A binder for this thiol reductase thioredoxin from Gammaproteobacteria has to grip a surface made largely of loops. Aromatic side chains there offer greasy faces to cover, but they lie among backbone groups and basic residues that need polar partners if water is displaced. The problem is to satisfy both kinds of chemistry with one small fold.

The target sequence: MTTGYPDFNPDYRDDAPTIVDVEAWAGYAILEFGASWCGHCLSAEPVIKNVLVDHPQLPHIRIADGRGKKLGRLFRVKLWPTLILLKDGQEIMRLVRPTRIAEVSDLLAVI

The starting design, a 71-residue minibinder: QPPAPDVPEDHADDQARGNFPYFLMRLREAGEPLTEAALLRGLEHHRRKAPPNVHRYFVRRVERAIARLRQ

Here is the predicted structure of the unmutated complex.
Amino acid sequence: MTTGYPDFNPDYRDDAPTIVDVEAWAGYAILEFGASWCGHCLSAEPVIKNVLVDHPQLPHIRIADGRGKKLGRLFRVKLWPTLILLKDGQEIMRLVRPTRIAEVSDLLAVI
Amino acid sequence: QPPAPDVPEDHADDQARGNFPYFLMRLREAGEPLTEAALLRGLEHHRRKAPPNVHRYFVRRVERAIARLRQ
Repeated sequence: MTTGYPDFNPDYRDDAPTIVDVEAWAGYAILEFGASWCGHCLSAEPVIKNVLVDHPQLPHIRIADGRGKKLGRLFRVKLWPTLILLKDGQEIMRLVRPTRIAEVSDLLAVI
Repeated sequence: QPPAPDVPEDHADDQARGNFPYFLMRLREAGEPLTEAALLRGLEHHRRKAPPNVHRYFVRRVERAIARLRQ
């Protein structure tokens, strides 16, 4: 039990897929780049979750980004969080630092 | 667990700018009063998780909040 402070640790995975893995994926997927300590990411989490509950079959992979993280560099991620919509392993759209449900809904509108 | 590595300096204040309001929101959601003790606990939690250069900007925000509480 936290001593009155909420946990700043969302599940951003260090074991990111390789770019070769990503490019081989079929169908739609969301990559979310961020960090467990990042307040912008933590603030966006309920907004993103609110939309994604309506897309239960859409893979959503949360990837730790930062110094030395190859996948974030390959996707040229600069600010967190960044959501990248992939189709058949290729980026078709991205959304940076969402603050509103509509922004996330709009990202997924093409699915 | 080692601390997160420093971020580029021109992003450090921006990250603290996101971290501090989130911390305040979580206090409010937990029903915790905004006190010096709560601020100091948040400071220690942030120190353990965030890059040191982001933490330096977070400290400044906490210090300003404490100063306002003492008025």

All structures and binding effects described here are computed predictions, and nothing has been measured.

At the start, the binder's V7, Q15, A50, P51 and V54 surround target W37. Along binder helix 1, D14 forms a salt bridge with target R97, N19 hydrogen-bonds to the target backbone, and Y22 lies against target L42 and S43. In each round, a script mutates the best design so far, called the incumbent.

## Round 1: Y22F/R41Q/A50R

With Y22F/R41Q/A50R, the modelled interface deteriorates sharply. The binder loses the hydroxyl of Y22, trades an arginine that grazes target T3 for glutamine, and gains a long, charged side chain where A50 meets target W37. The variant cannot be placed reliably on the target, and no one mutation can be blamed.

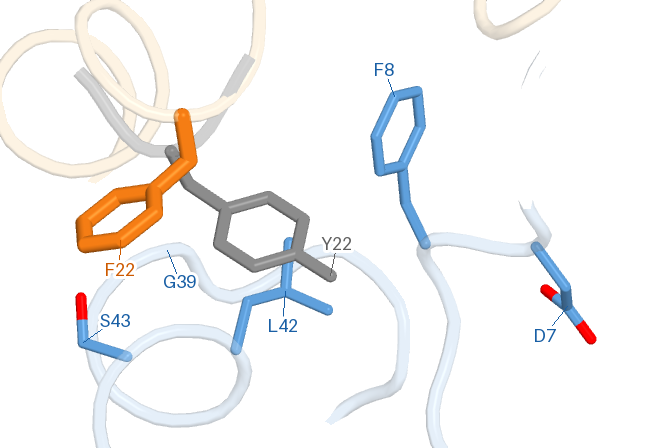
Binder Y22F near target F8, L42 and S43, with the old side chain in gray, the new one in orange and target residues in blue. The close-ups each come from a single predicted structure, whose polar contacts are dashed; the discussion ignores those that don't recur across predictions.

## Round 2: H11Q/Q15E

The modelled interface deteriorates under H11Q/Q15E. In the incumbent's helix 1, H11 brushes target K78 and Q15 rests on target W37. A negative charge beside that ring may be costly, but the variant's position is too uncertain to show new contacts.

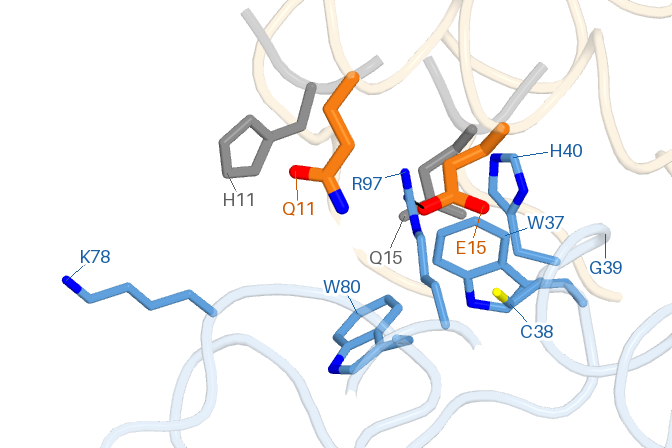
Binder H11Q and Q15E, with target W37, K78 and W80.

## Round 3: D14F/A38G/L39W

D14F/A38G/L39W makes the modelled interface deteriorate badly, leaving no dependable binding pose. Phenylalanine cannot replace the salt bridge from binder D14 to target R97. Binder A38 and L39 have no lasting contact with the target, though a flexible glycine and a bulky tryptophan could also unsettle helix 2.

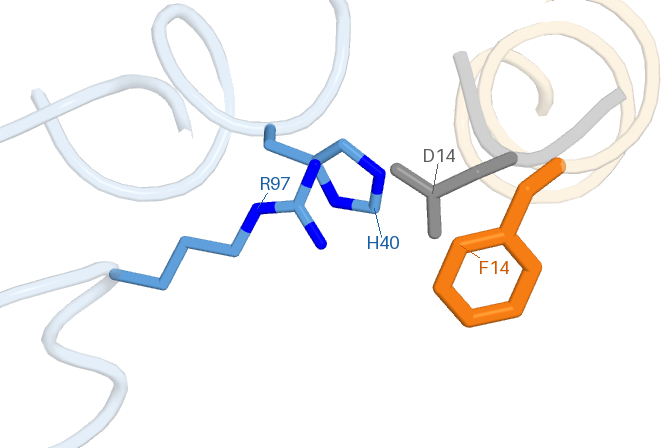
Binder D14F laid onto the incumbent's pose, beside target H40 and R97.

## Round 4: F23M/R26I

After F23M/R26I, the modelled interface deteriorates steeply. Binder F23 and R26, both in helix 1, lie against target Y5 and P6 respectively. Losing the ring or the arginine's reach might loosen that patch, but the prediction settles on no clear arrangement. The starting design remains the incumbent.

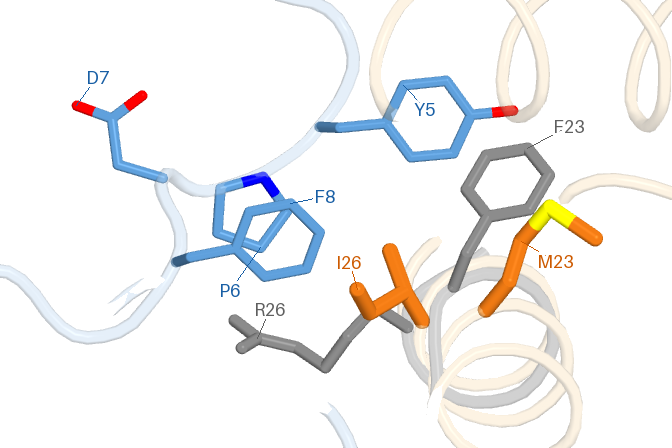
Binder F23M and R26I, with target Y5, P6, D7 and F8.

## Round 5: H11Q/L24E/M25N

With H11Q/L24E/M25N, the modelled interface improves greatly, and all three helix 1 mutations carry forward. Where binder H11 only grazes target K78, Q11 hydrogen-bonds to its backbone, a job well suited to an amide. Binder positions 24 and 25 turn polar and make no steady target contact before or after.

The pose also shifts: binder N19 loses its bond to the backbone of target W37, and binder F23 and R26 come away from target Y5 and P6. The new hydrogen bond may contribute to the gain, but the credit belongs to the set.

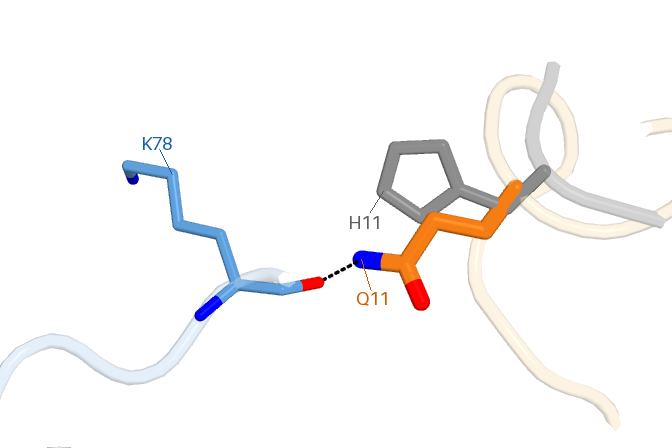
Binder H11Q beside target K78.

## Round 6: Q15E/Y57R

Q15E/Y57R causes the modelled interface to deteriorate severely, with no trustworthy placement of the binder. Glutamate again replaces the neutral glutamine against target W37. Binder Y57, in helix 3, makes no regular target contact, although an arginine there could affect the fold.

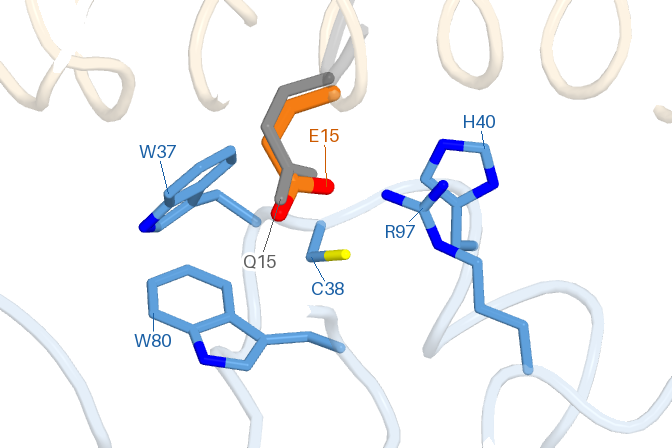
Binder Q15E laid onto the incumbent's pose, near target W37, H40 and W80.

## Round 7: K49Q/A50L

The modelled interface deteriorates with K49Q/A50L. Both original residues, where binder helix 2 runs into a loop, only skim target W37. In a shifted pose, Q49 meets target F8, L50 covers target F8 and W37, and binder N19 regains its bond to the W37 backbone while settling against target G39. These added contacts do not explain the decline.

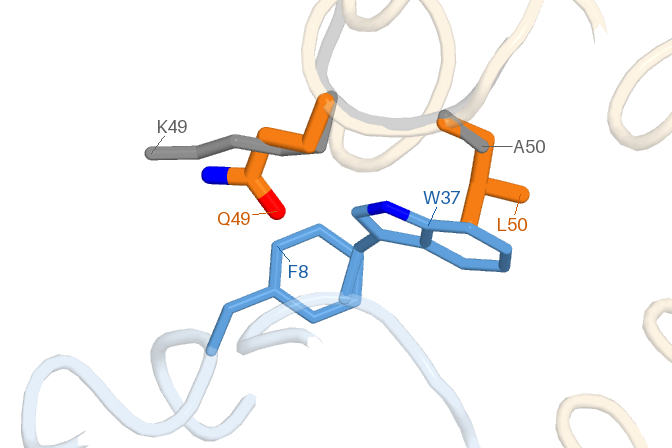
Binder K49Q and A50L near target F8 and W37, with the old binder laid onto the new pose.

## Round 8: Q15E

With Q15E alone, the modelled interface deteriorates sharply, and the binder has no well-defined position. Glutamate is nearly the same shape as glutamine, so charge is the likely problem: a carboxylate would have to shed water to lie against target W37. This mutation could account for round 6 and may have contributed to round 2.

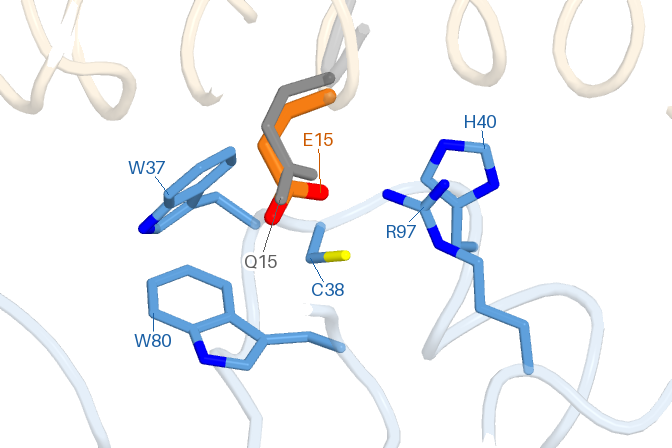
Binder Q15E on the incumbent's pose, with target W37, C38, H40, W80 and R97.

## Round 9: A50E

A50E makes the modelled interface deteriorate heavily. Like the alanine, the new glutamate in this binder loop makes only glancing contact with target W37. The pose shifts and restores the contacts lost in round 5, so the contacts offer little explanation. Extra bulk or charge may be unwelcome here.

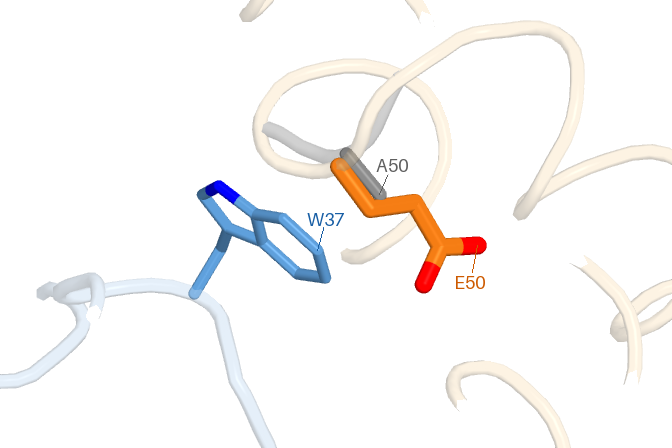
Binder A50E beside target W37, with the old binder laid onto the new pose.

## Round 10: D14T/Q15M/V54A

Under D14T/Q15M/V54A, the modelled interface deteriorates greatly. Threonine removes the binder charge that pairs with target R97, while the other mutations alter side chains lying on target W37, from helix 1 and helix 3. Any of these could matter, and no credible pose emerges to distinguish them.

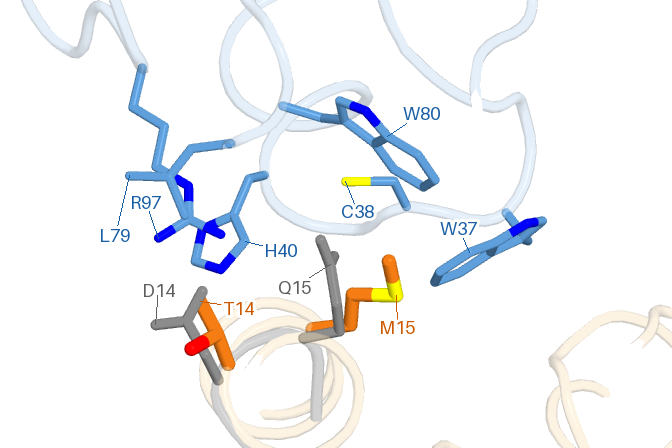
Binder D14T and Q15M laid onto the incumbent's pose, near target W37, H40, W80 and R97.

## Round 11: L40R

The modelled interface deteriorates sharply with L40R. Neither side chain at this position in binder helix 2 holds a contact with the target, so the cause is probably indirect. Leucine may support the helical bundle in a way that a charged arginine cannot.

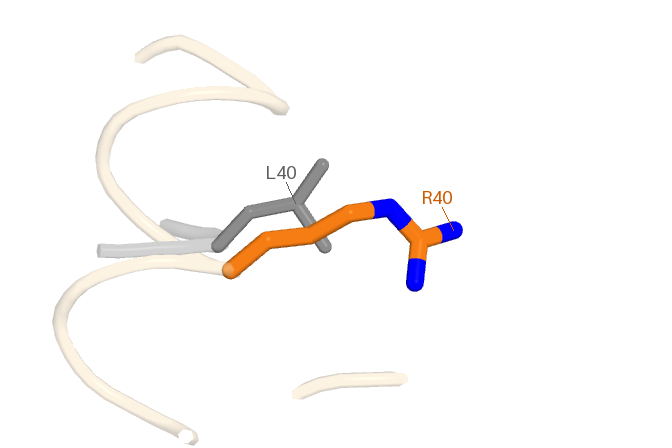
Binder L40R, with no target residue close enough to be drawn.

## Round 12: Q15H

With Q15H, the modelled interface improves, and the variant becomes the incumbent. Where glutamine rests on target W37, histidine reaches both W37 and W80. The pose shifts, and binder H45 comes against target Y5. A compact aromatic ring that can stay neutral plausibly suits the tryptophans while preserving some of glutamine's polarity.

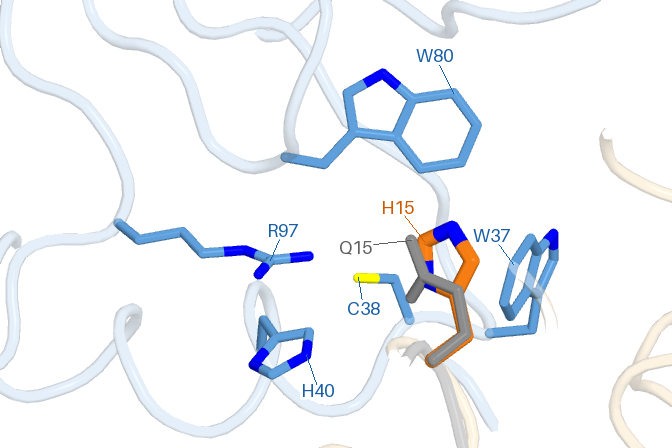
Binder Q15H near target W37 and W80, with the old binder laid onto the new pose.

## Round 13: Y22F/V54R

Y22F/V54R makes the modelled interface deteriorate badly, and the binder's placement becomes uncertain. In the incumbent, Y22 lies on target P6 and L42, and V54 on target W37. As in round 1, loss of the tyrosine hydroxyl comes with an arginine introduced near W37, so the two effects cannot be separated.

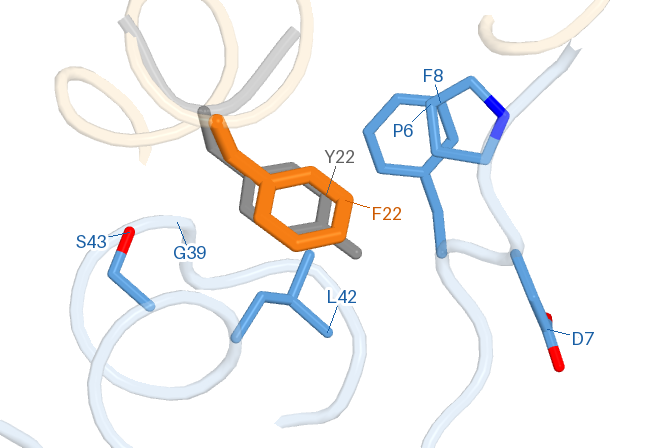
Binder Y22F, with target P6, G39, L42 and S43.

## Round 14: V7M/F23M/K49M

After V7M/F23M/K49M, the modelled interface deteriorates steeply. Each methionine keeps its predecessor's partner: binder positions 7, 23 and 49 meet target W37, Y5 and F8 respectively, and M7 also reaches target W80. The contacts leave the result unexplained, though flexible methionines may fit less precisely than a branched valine or a flat phenylalanine.

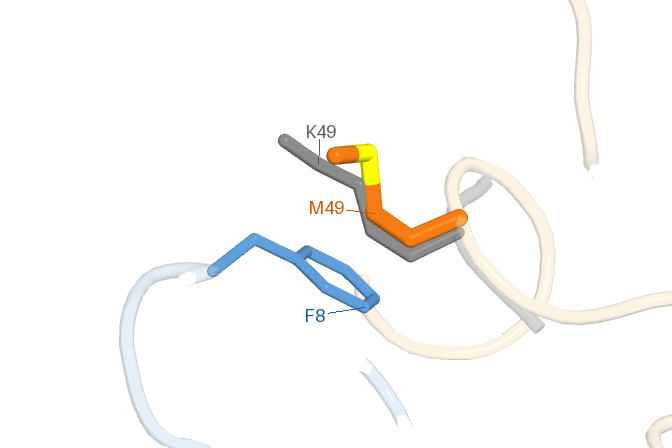
Binder K49M beside target F8.

## Round 15: H45E

The modelled interface deteriorates severely with H45E. Histidine in binder helix 2 leans on target Y5, whereas glutamate finds no steady partner. Binder N19 also switches its hydrogen bond from the backbone of target G39 to that of W37, while resting against G39. Losing the contact between rings is a plausible cause, perhaps compounded by the new charge.

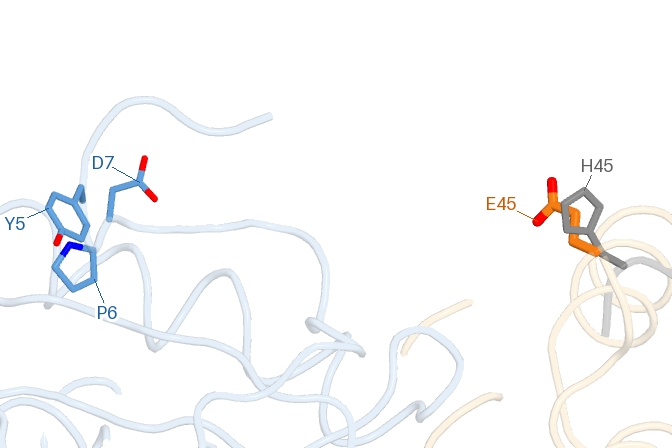
Binder H45E, with target Y5, P6 and D7.

## Round 16: K49V/A50G

With K49V/A50G, the modelled interface improves, and both mutations are kept. Binder position 49 gives up its contact with target F8 and only brushes target W37, while G50 grazes W37 as alanine did. The contacts do not account for the gain. Smaller side chains, or glycine's backbone freedom, may ease the turn out of helix 2, but neither mutation is tested alone.

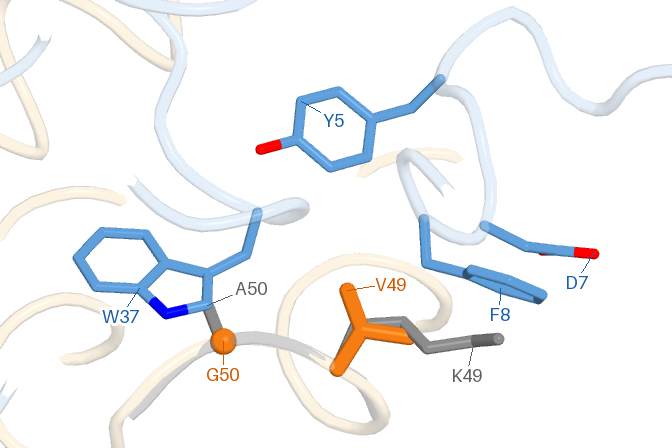
Binder K49V and A50G, with target Y5, F8 and W37.

## Round 17: A4R/Y22W

A4R/Y22W causes the modelled interface to deteriorate greatly. Position 4, in the binder's opening loop, still meets target W37, and binder position 22 still meets target L42. Unchanged partners give no clear explanation, though either larger side chain could fit awkwardly.

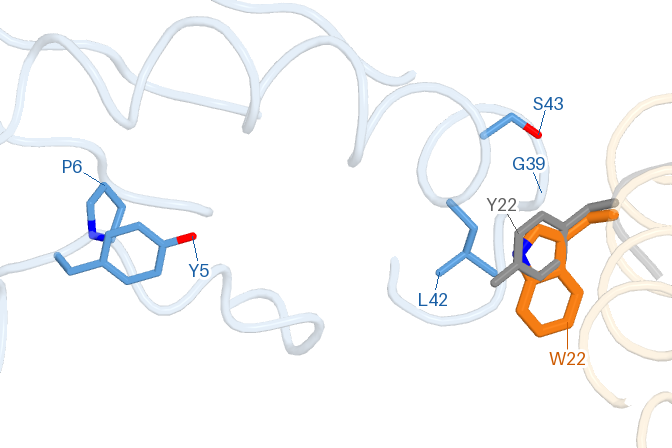
Binder Y22W, with target P6, G39, L42 and S43.

## Round 18: H15R

Under H15R, the modelled interface deteriorates sharply, and no reliable pose remains. The binder's compact ring against target W37 and W80 becomes a long cation. Arginine can stack on tryptophan, but here its length, or its charge near target R97, may interfere. Together with Q15E, this suggests that the position prefers a neutral residue.

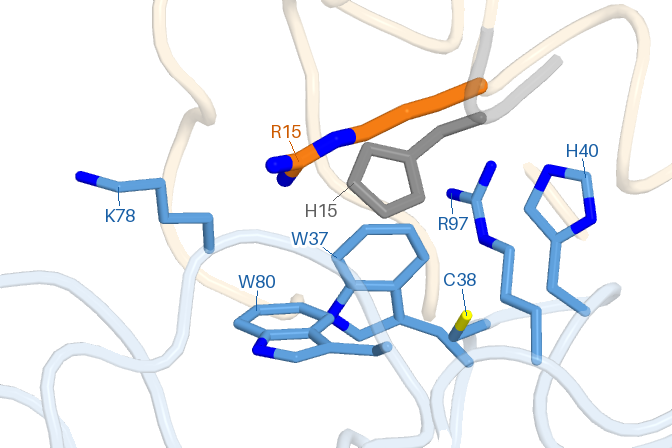
Binder H15R laid onto the incumbent's pose, near target W37, K78, W80 and R97.

## Round 19: P21A

The modelled interface improves with P21A, which is carried forward. Neither residue has a steady target contact, but binder D14 gains a further hydrogen bond to target H40, and binder Y22 settles against target G39. Proline lacks the backbone NH used in helical hydrogen bonding, so alanine may let helix 1 present these residues better.

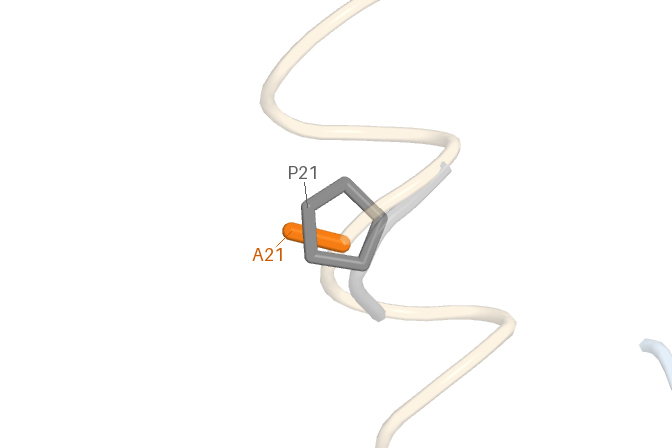
Binder P21A, with no target residue near enough to be shown.

## The final design

The best design overall comes from round 19 and carries H11Q/Q15H/P21A/L24E/M25N/K49V/A50G. Its modelled interface improves greatly on the starting one and is predicted with confidence.

Its sequence: QPPAPDVPEDQADDHARGNFAYFENRLREAGEPLTEAALLRGLEHHRRVGPPNVHRYFVRRVERAIARLRQ

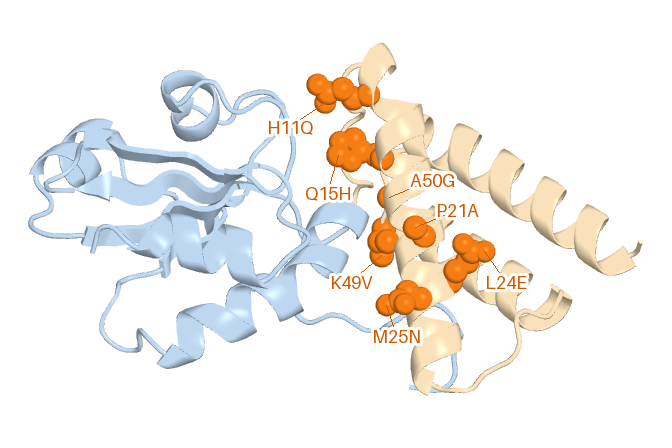
The whole final complex, with the target in pale blue, the binder in pale orange and side chains that differ from the start as orange spheres.

## What this target wants

The predictions favor an uncharged enclosure for target W37, built from binder A4, V7, H15, P51 and V54. Position 15 gives the clearest evidence: histidine, which also reaches target W80, does better than glutamine, while glutamate and arginine do far worse. Nearby, the small pair V49/G50 is favored, and every variant with a residue larger than alanine at binder position 50 loses ground.

For the polar part of the site, the favored design keeps an aspartate at binder position 14 to engage target H40 and R97, even though binder R17 puts a like charge near R97. An amide at binder position 19 bonds to the backbone of target G39. Rings cover much of the rest: binder Y22 spans target P6, G39, L42 and S43, while binder F23 and H45 meet target Y5. Support for D14, Y22 and F23 is less direct because they change only alongside other residues, and N19 is never mutated.

Away from the contact surface, the predictions favor alanine over proline at binder position 21 and leucine over arginine at 40, probably for the sake of the helices. At the interface, they argue against charge at binder position 15, glutamate at 45 or 50, and adding bulk simply to touch more of the target.